User: The target is a bacterial cold shock domain-containing protein, and the binder is a nanobody, with each chain numbered sequentially from its first residue.
Target sequence: MDKTAARGIVPGPSSGVIRSYTPQRPPFGGYITDDTSGKDLYVHKSAVVDAGVAGLEAGQRVTYSIVEDGFGGFKASGLAVGE
Starting nanobody: EVQLVESGGGLVQAGGSLRLSCAASGFTVSRHPMYWYRQAPGKEREWVAAIESGDDIYYADSVKGRFTISRDNSKNTVYLQMNSLKPEDTAVYYCNVLRADDDGRYKHYWGQGTQVTVSS

Structure prediction before any mutation:
């Protein structure tokens, strides 16, 4: 945990725990505490809808791929609940 | 360096209007989600309006139909047009951007705020 928290977020398959999800108000999505990096990973509600997931709640485990966006950030893609 | 400077606040009578401006530097307003929040004395900061990077616009229920968010990309500025103001709208209004930091993590960046006071 602490060793991985010192590392940056890197693209590729990952898993984590939902910290928060607020699709009706900012940030119109939520944050995942990523298992490998220990850092927060932003997820927009559109990525949740695109994955066919009805919604997210704090404490749920998720799997995903970390991808770079065109704005210098990282986001979750291909979300699935479980594991 | 990200910088947000709000302006346009003041004292206005109930039923009046004000337009707030948020001048941005260090990033392009058209490419990032931009938000307005407000904080009344003794209350938690609350969200008011949003314009997302794809130009989807959202409002808190308490301001729908009265407030309008917009942006002017040529001036790198976001606006909040506030009509039919009520004493309950009295607050410090903050501009906010959701943007990735150097580590790729999305964070909220805030301005210093501008005071709006609506007299009865």
């Amino acid at each position: 945990m602490d060793k991985t928290a010192a590392r940056g977020i890197v693209p590729g398959p990952s898993s984590g725990v939902i910290r928060s999800y607020t699709p009706q108000r900012p940030p119109f999505g939520g944050y995942i505490t990523d298992d490998t990096s220990g850092k927060d990973l932003y997820v927009h509600k559109s990525a949740v809808v695109d994955a066919g997931v009805a919604g997210l709640e704090a404490g749920q485990r998720v799997t995903y791929s970390i991808v770079e966006d065109g704005f210098g950030g990282f986001k979750a893609s291909g979300l699935a609940v479980g594991e | 360096e990200v910088q947000l400077v709000e302006s346009g606040g003041g004292l206005v009578q109930a039923g009046g209007s004000l337009r707030l401006s948020c001048a941005a530097s260090g990033f392009t307003v058209s490419r990032h989600p931009m938000y307005w929040y407000r904080q009344a004395p003794g209350k938690e900061r609350e969200w008011v309006a949003a314009i997302e990077s794809g130009d989807d616009i959202y409002y808190a229920d308490s301001v729908k139909g009265r407030f309008t968010i917009s942006r002017d990309n040529s001036k790198n500025t976001v606006y909040l047009q506030m009509n039919s103001l009520k004493p309950e709208d009295t607050a410090v209004y903050y501009c906010n951007v959701l943007r990735a930091d150097d580590d790729g993590r999305y964070k909220h960046y805030w301005g210093q705020g501008t005071q709006v006071t609506v007299s009865s």
The structures and the outcomes we discuss are both computed, so every effect on binding is a model's prediction and not a measurement. The first round takes p.His108Phe, near the end of CDR3. How does it fare?

Advisor: The mutation is favored by the calculation, a plain improvement, and Phe108 enters the running best. In the starting design, the binder's His108 makes only slight contact with the target's Pro27 and Tyr31. Phe108 instead rests firmly against Pro26 and Pro27. A likely reason is that a larger, nonpolar aromatic ring suits this proline surface better than the more polar histidine.

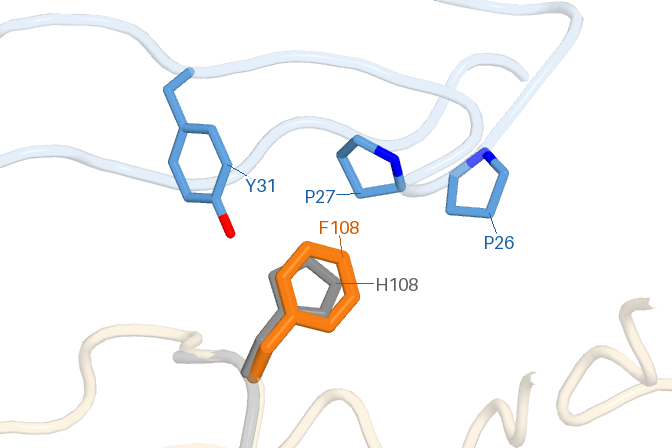
Close-up of p.His108Phe, with the old side chain in gray, the new one in orange and the target's Pro26, Pro27 and Tyr31 in blue. These views use one predicted model apiece and draw its polar contacts as dashes; the text follows the consensus of the predictions, so the two can differ.

User: With Phe108 in place, the next round changes CDR1: p.Tyr35Ile. Can an aliphatic side chain stand in for the tyrosine?

Advisor: Not according to the prediction: this mutation is expected to be severely damaging, so Tyr35 stays. Tyr35 of the binder lies against the target's Pro26 and Phe28, whereas Ile35 keeps Pro26 and loses Phe28. Isoleucine has neither the aromatic ring nor the polar group of tyrosine, and the absence of one or both may be what costs the design here.

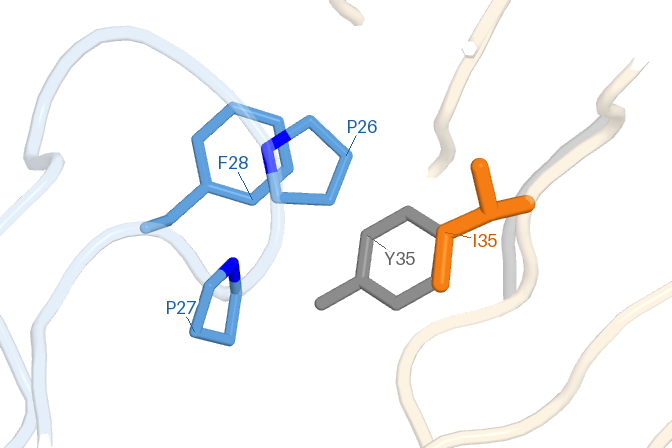
Close-up of p.Tyr35Ile, with the target's Pro26, Pro27 and Phe28.

User: The same position is then given a different residue, p.Tyr35His. What does histidine do there?

Advisor: It is predicted to be advantageous, by a plain margin, and His35 joins Phe108 in the running best. The contacts alone would not suggest this. His35 touches Pro26 but not Phe28, just as Ile35 does. Elsewhere, the binder's Arg31 loses its contact with the target's Phe71, Glu52 loses a hydrogen bond to His44, and Tyr58 loses one to Lys45. Histidine does remain aromatic and polar, as tyrosine is and isoleucine is not, which may be part of the answer. Why it should surpass tyrosine is not explained by the modelled contacts.

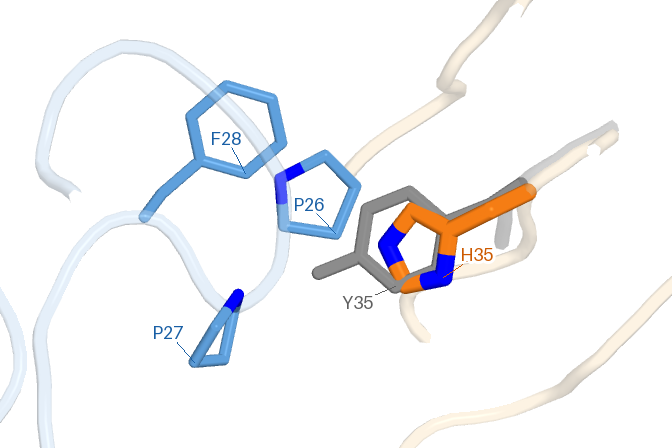
Close-up of p.Tyr35His, with the target's Pro26, Pro27 and Phe28.

User: Now to CDR3 again. Starting from the running best with His35 and Phe108, the round makes p.Tyr106Leu. What is the outcome?

Advisor: The calculation disfavors it strongly, and Tyr106 is kept. That tyrosine is a busy residue: it lies against the target's Tyr42, Asp69, Gly73 and Lys75, hydrogen-bonds to Asp69, and makes a further hydrogen bond to Tyr31 through its own backbone. With Leu106, the model no longer settles on a trustworthy placement, so no replacement contacts can be read from it. Leucine is nonpolar and cannot supply a side-chain hydrogen bond to Asp69, which probably contributes to the loss.

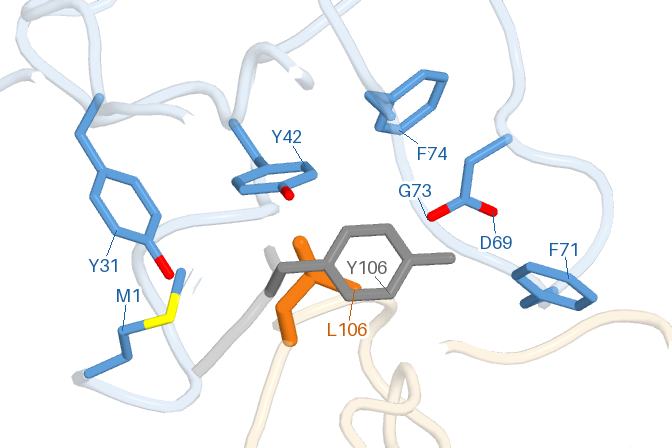
Close-up of p.Tyr106Leu, with the target's Met1, Tyr31, Tyr42, Asp69, Phe71, Gly73 and Phe74.

User: Two residues earlier in the same loop is a glycine. What follows from p.Gly104Ser?

Advisor: The mutation is predicted to be damaging, though less drastically than the leucine at 106, and Gly104 remains. In the running best, Gly104 pairs with the target's Phe74 through a hydrogen bond between the two backbones. Ser104 retains that bond, and its side chain adds another to the backbone of Gly72, along with contacts to Gly73 and Phe74. On paper the serine has more interactions, yet the prediction is worse. The contact list doesn't explain why; one possibility is that even a small added side chain is unwelcome where glycine had none.

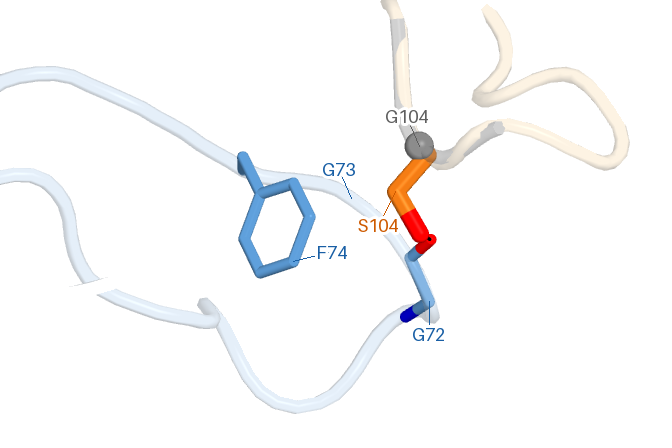
Close-up of p.Gly104Ser, with the target's Gly72, Gly73 and Phe74.

User: At the start of CDR3, the next round swaps one hydrophobic residue for another, p.Leu98Phe. Does the ring matter?

Advisor: It appears to: this mutation is favored by the calculation, again by a plain margin, and the running best now carries His35, Phe98 and Phe108. Leu98 of the binder reaches only the target's Tyr42. Phe98 touches Tyr42, Tyr31 and Pro27, and the contact between the binder's Arg31 and the target's Phe71 returns as well. The broader aromatic side chain probably covers more of this largely aromatic patch than leucine can.

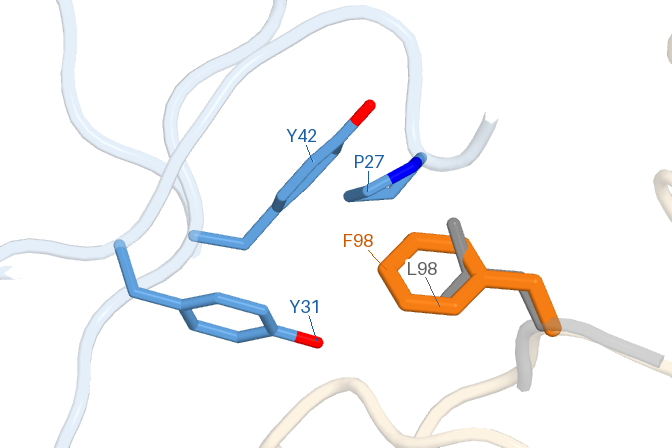
Close-up of p.Leu98Phe, with the target's Pro27, Tyr31 and Tyr42.

User: Position 106 comes up once more, this time as p.Tyr106Arg. Arginine is polar and positively charged, and the target has an aspartate nearby. Does that help?

Advisor: No, it is predicted to be heavily damaging, and Tyr106 stays. Arg106 does form a salt bridge with the target's Asp69 in place of tyrosine's hydrogen bond. It also keeps the backbone hydrogen bond to Tyr31 and the contact with Tyr42, while the binder's Asp103 gains a salt bridge with Lys39. What disappears is the contact with Gly73 and Lys75. Two new charge pairs evidently don't compensate in the model. Since leucine and arginine both fail here, the tyrosine's combination of aromatic ring and polar group is a plausible requirement.

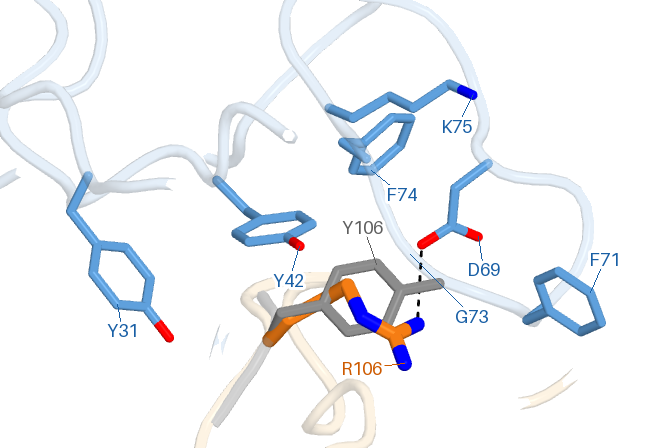
Close-up of p.Tyr106Arg, with the target's Tyr31, Tyr42, Asp69, Phe71, Gly73, Phe74 and Lys75.

User: The following round takes the new phenylalanine at 98 and removes its side chain altogether, p.Phe98Gly. How much depends on it?

Advisor: A great deal, by this prediction. The mutation is strongly disfavored, and Phe98 is retained. Phe98 lies against the target's Pro27, Tyr31 and Tyr42; with Gly98 the model gives no reliable placement of the binder. Glycine has no side chain to cover those three residues, which is the simplest reading of the loss.

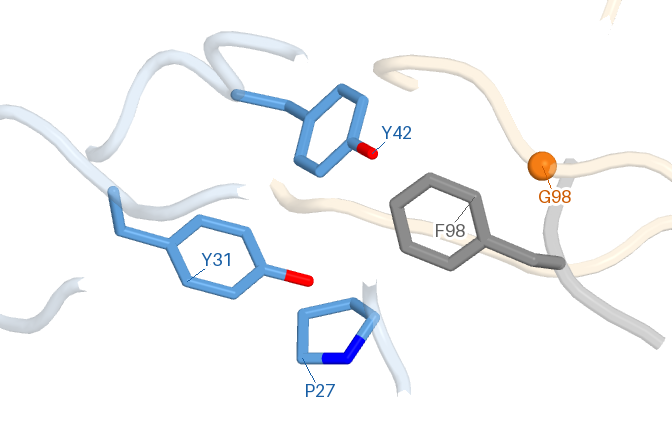
Close-up of p.Phe98Gly, with the target's Pro27, Tyr31 and Tyr42.

User: What about the other phenylalanine in CDR3? This round shortens it to a small aliphatic residue, p.Phe108Val.

Advisor: This is predicted to be very damaging too, so Phe108 remains. Phe108 rests on the target's Pro26 and Pro27, and Val108 holds no lasting contact with the target at all. Valine is hydrophobic but much smaller, so it probably can't fill the space the ring occupied.

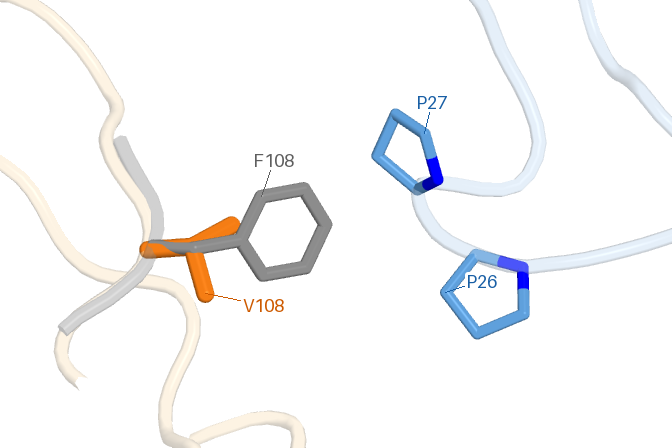
Close-up of p.Phe108Val, with the target's Pro26 and Pro27.

User: Its neighbor is a lysine, and the round makes p.Lys107Val. Is losing that charge a problem?

Advisor: The mutation is predicted to be tolerated, with essentially no change, and the running best keeps Lys107. Lysine and valine alike only graze the target's Tyr31. With so little contact on either side of the exchange, a neutral result is unsurprising.

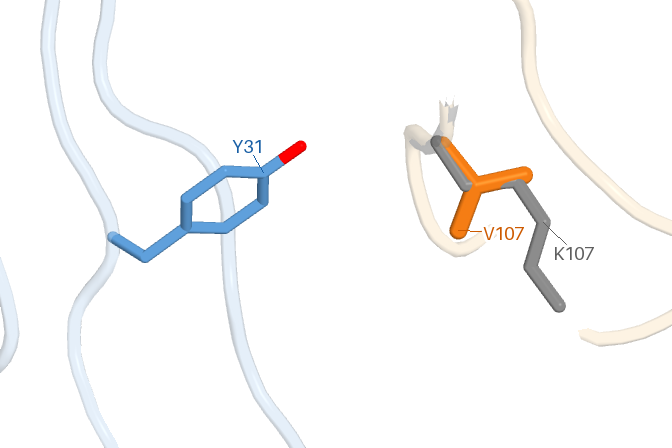
Close-up of p.Lys107Val, with the target's Tyr31.

User: Moving to CDR2, p.Glu52Lys reverses a charge. What does the calculation make of it?

Advisor: It disfavors the mutation by a wide margin, and Glu52 is kept. In the running best, Glu52 of the binder lies against the target's Phe28; with Lys52 no dependable binding arrangement emerges. The target has a lysine of its own in this neighborhood, Lys45, so a second positive charge may be poorly placed here. That remains an inference, as there are no modelled contacts for Lys52 to test it against.

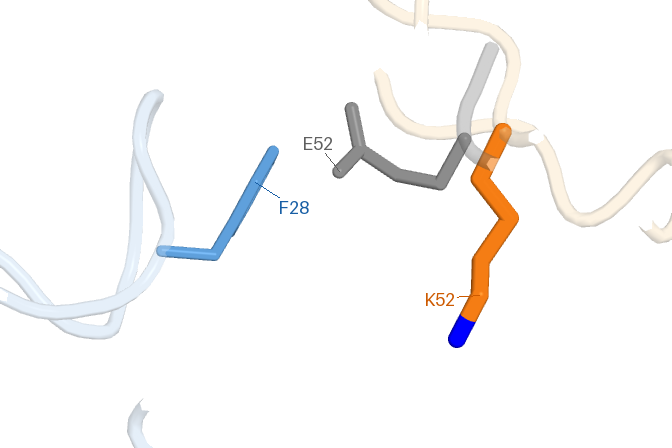
Close-up of p.Glu52Lys, the variant laid onto the earlier design's pose, with the target's Phe28.

User: Position 108 returns with a larger aliphatic residue than valine: p.Phe108Ile. Is the extra bulk enough?

Advisor: It isn't, on this prediction. The mutation is damaging, though not as severely as valine, and Phe108 stays in the running best. Like Val108, Ile108 has no stable contact with the target, so Pro26 and Pro27 are left without this partner. Hydrophobicity alone therefore seems insufficient, and the aromatic ring looks like the useful feature.

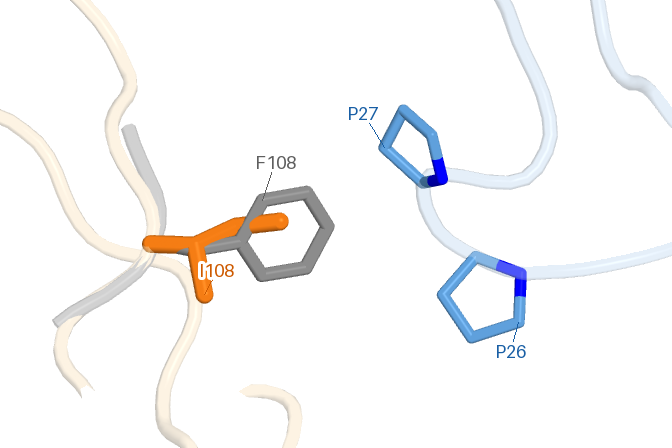
Close-up of p.Phe108Ile, with the target's Pro26 and Pro27.

User: If a ring is good at 98, perhaps a bigger one would also serve. What happens with p.Phe98Trp?

Advisor: The model predicts serious damage, and Phe98 is retained. Trp98 touches the same three target residues as Phe98: Pro27, Tyr31 and Tyr42. The one listed difference is elsewhere, where the binder's Arg31 loses its contact with the target's Phe71. Tryptophan's greater size may be hard to accommodate at this spot, but the contacts don't show a clear cause for so large a drop.

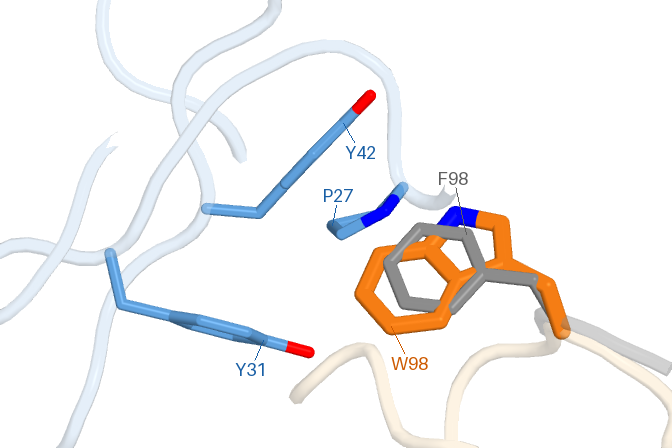
Close-up of p.Phe98Trp, with the target's Pro27, Tyr31 and Tyr42.

User: That Arg31 contact keeps coming and going. This round tests the residue directly, with p.Arg31Asn in CDR1.

Advisor: The mutation is predicted to be tolerated, leaving the design about level, and Arg31 stays. Arg31 lies against the target's Phe71, while the shorter Asn31 only brushes it. Weakening this contact costs little in the model, so its loss is unlikely to account by itself for the poor result with Trp98.

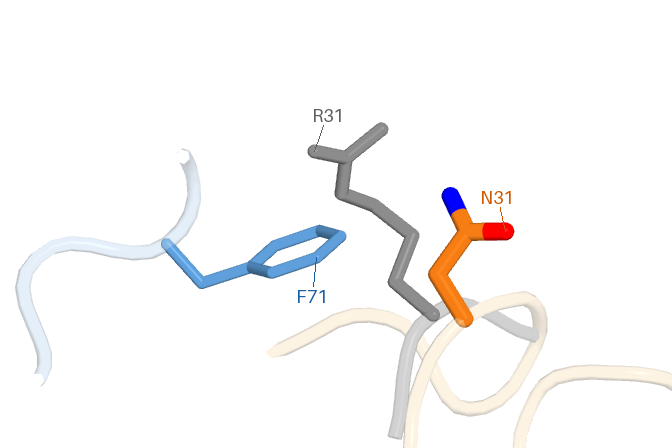
Close-up of p.Arg31Asn, with the target's Phe71.

User: One more residue at 108, now small and polar: p.Phe108Ser. How does it compare?

Advisor: It is disfavored by the calculation, a plain loss, and Phe108 is kept. Ser108, like valine and isoleucine before it, makes no lasting contact with the target, and Pro26 and Pro27 again lose their partner. A small polar side chain offers little to a proline surface, which fits the result.

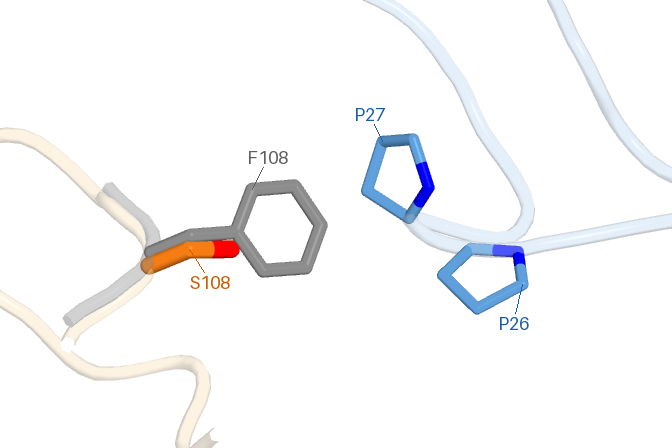
Close-up of p.Phe108Ser, with the target's Pro26 and Pro27.

User: Finally for CDR3, p.Arg105Leu removes a positive charge that sits close to the target's Lys39. Does relieving that repulsion pay off?

Advisor: There is no real change: the mutation is predicted to be tolerated, and the running best keeps Arg105. Both Arg105 and Leu105 lie against the target's Ile9 and Lys39. Removing the like charge might have been expected to help, but any relief is either small or offset by something the contacts don't reveal.

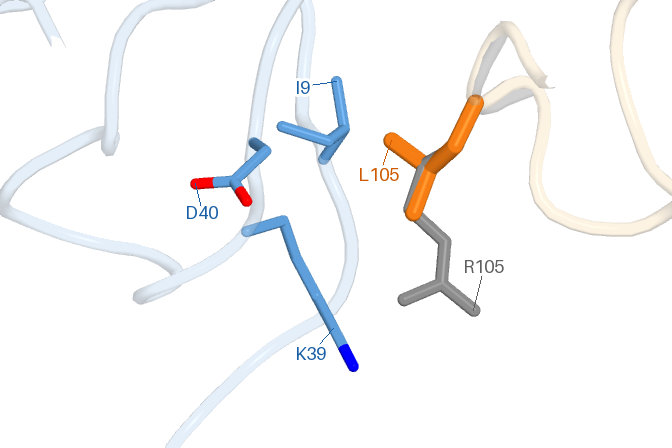
Close-up of p.Arg105Leu, with the target's Ile9, Lys39 and Asp40.

User: Which design stands at the end, and how does it compare with the start?

Advisor: The overall best carries three mutations, p.Tyr35His, p.Leu98Phe and p.His108Phe, and is predicted to be far better than the starting nanobody.
Final nanobody: EVQLVESGGGLVQAGGSLRLSCAASGFTVSRHPMHWYRQAPGKEREWVAAIESGDDIYYADSVKGRFTISRDNSKNTVYLQMNSLKPEDTAVYYCNVFRADDDGRYKFYWGQGTQVTVSS

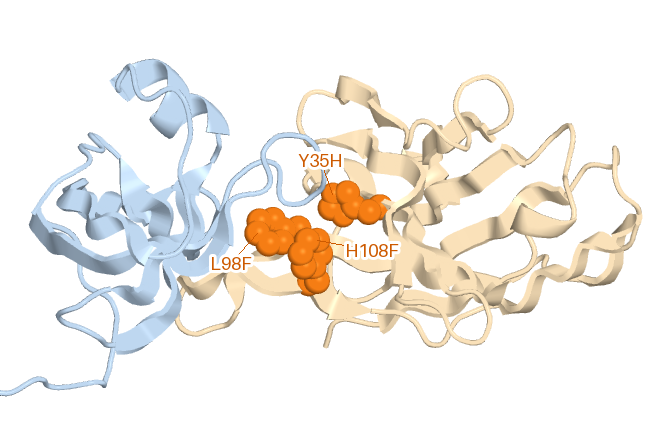
The whole final complex, with the target in pale blue, the binder in pale orange and the side chains that differ from the start as orange spheres.

User: What, then, does this target want from a binder?

Advisor: The predictions favor aromatic side chains in CDR3 against the target's prolines and tyrosines. At 108, phenylalanine on Pro26 and Pro27 is preferred to histidine, valine, isoleucine and serine. At 98, phenylalanine against Pro27, Tyr31 and Tyr42 is preferred to leucine, glycine and tryptophan, so a ring helps but a larger one does not.

Position 106 calls for tyrosine, which combines contacts along Tyr42, Gly73 and Lys75 with a hydrogen bond to Asp69; neither leucine nor arginine replaces it. Position 104 is best left as glycine, paired with Phe74 through the backbone. At 35, histidine is preferred to tyrosine and isoleucine, for reasons only partly visible. At 52, glutamate near Phe28 should not become lysine.

Positions 31, 105 and 107 tolerate the single replacement tried at each, so they offer freedom but no predicted gain. The binder's Trp47, Ala50 and Tyr58 also touch the Arg25 to Phe28 stretch, but they were never varied, so their importance is untested. Above all, a longer contact list is a poor guide by itself: Ser104 adds interactions and is predicted to be worse, while His35 loses some and is predicted to be better.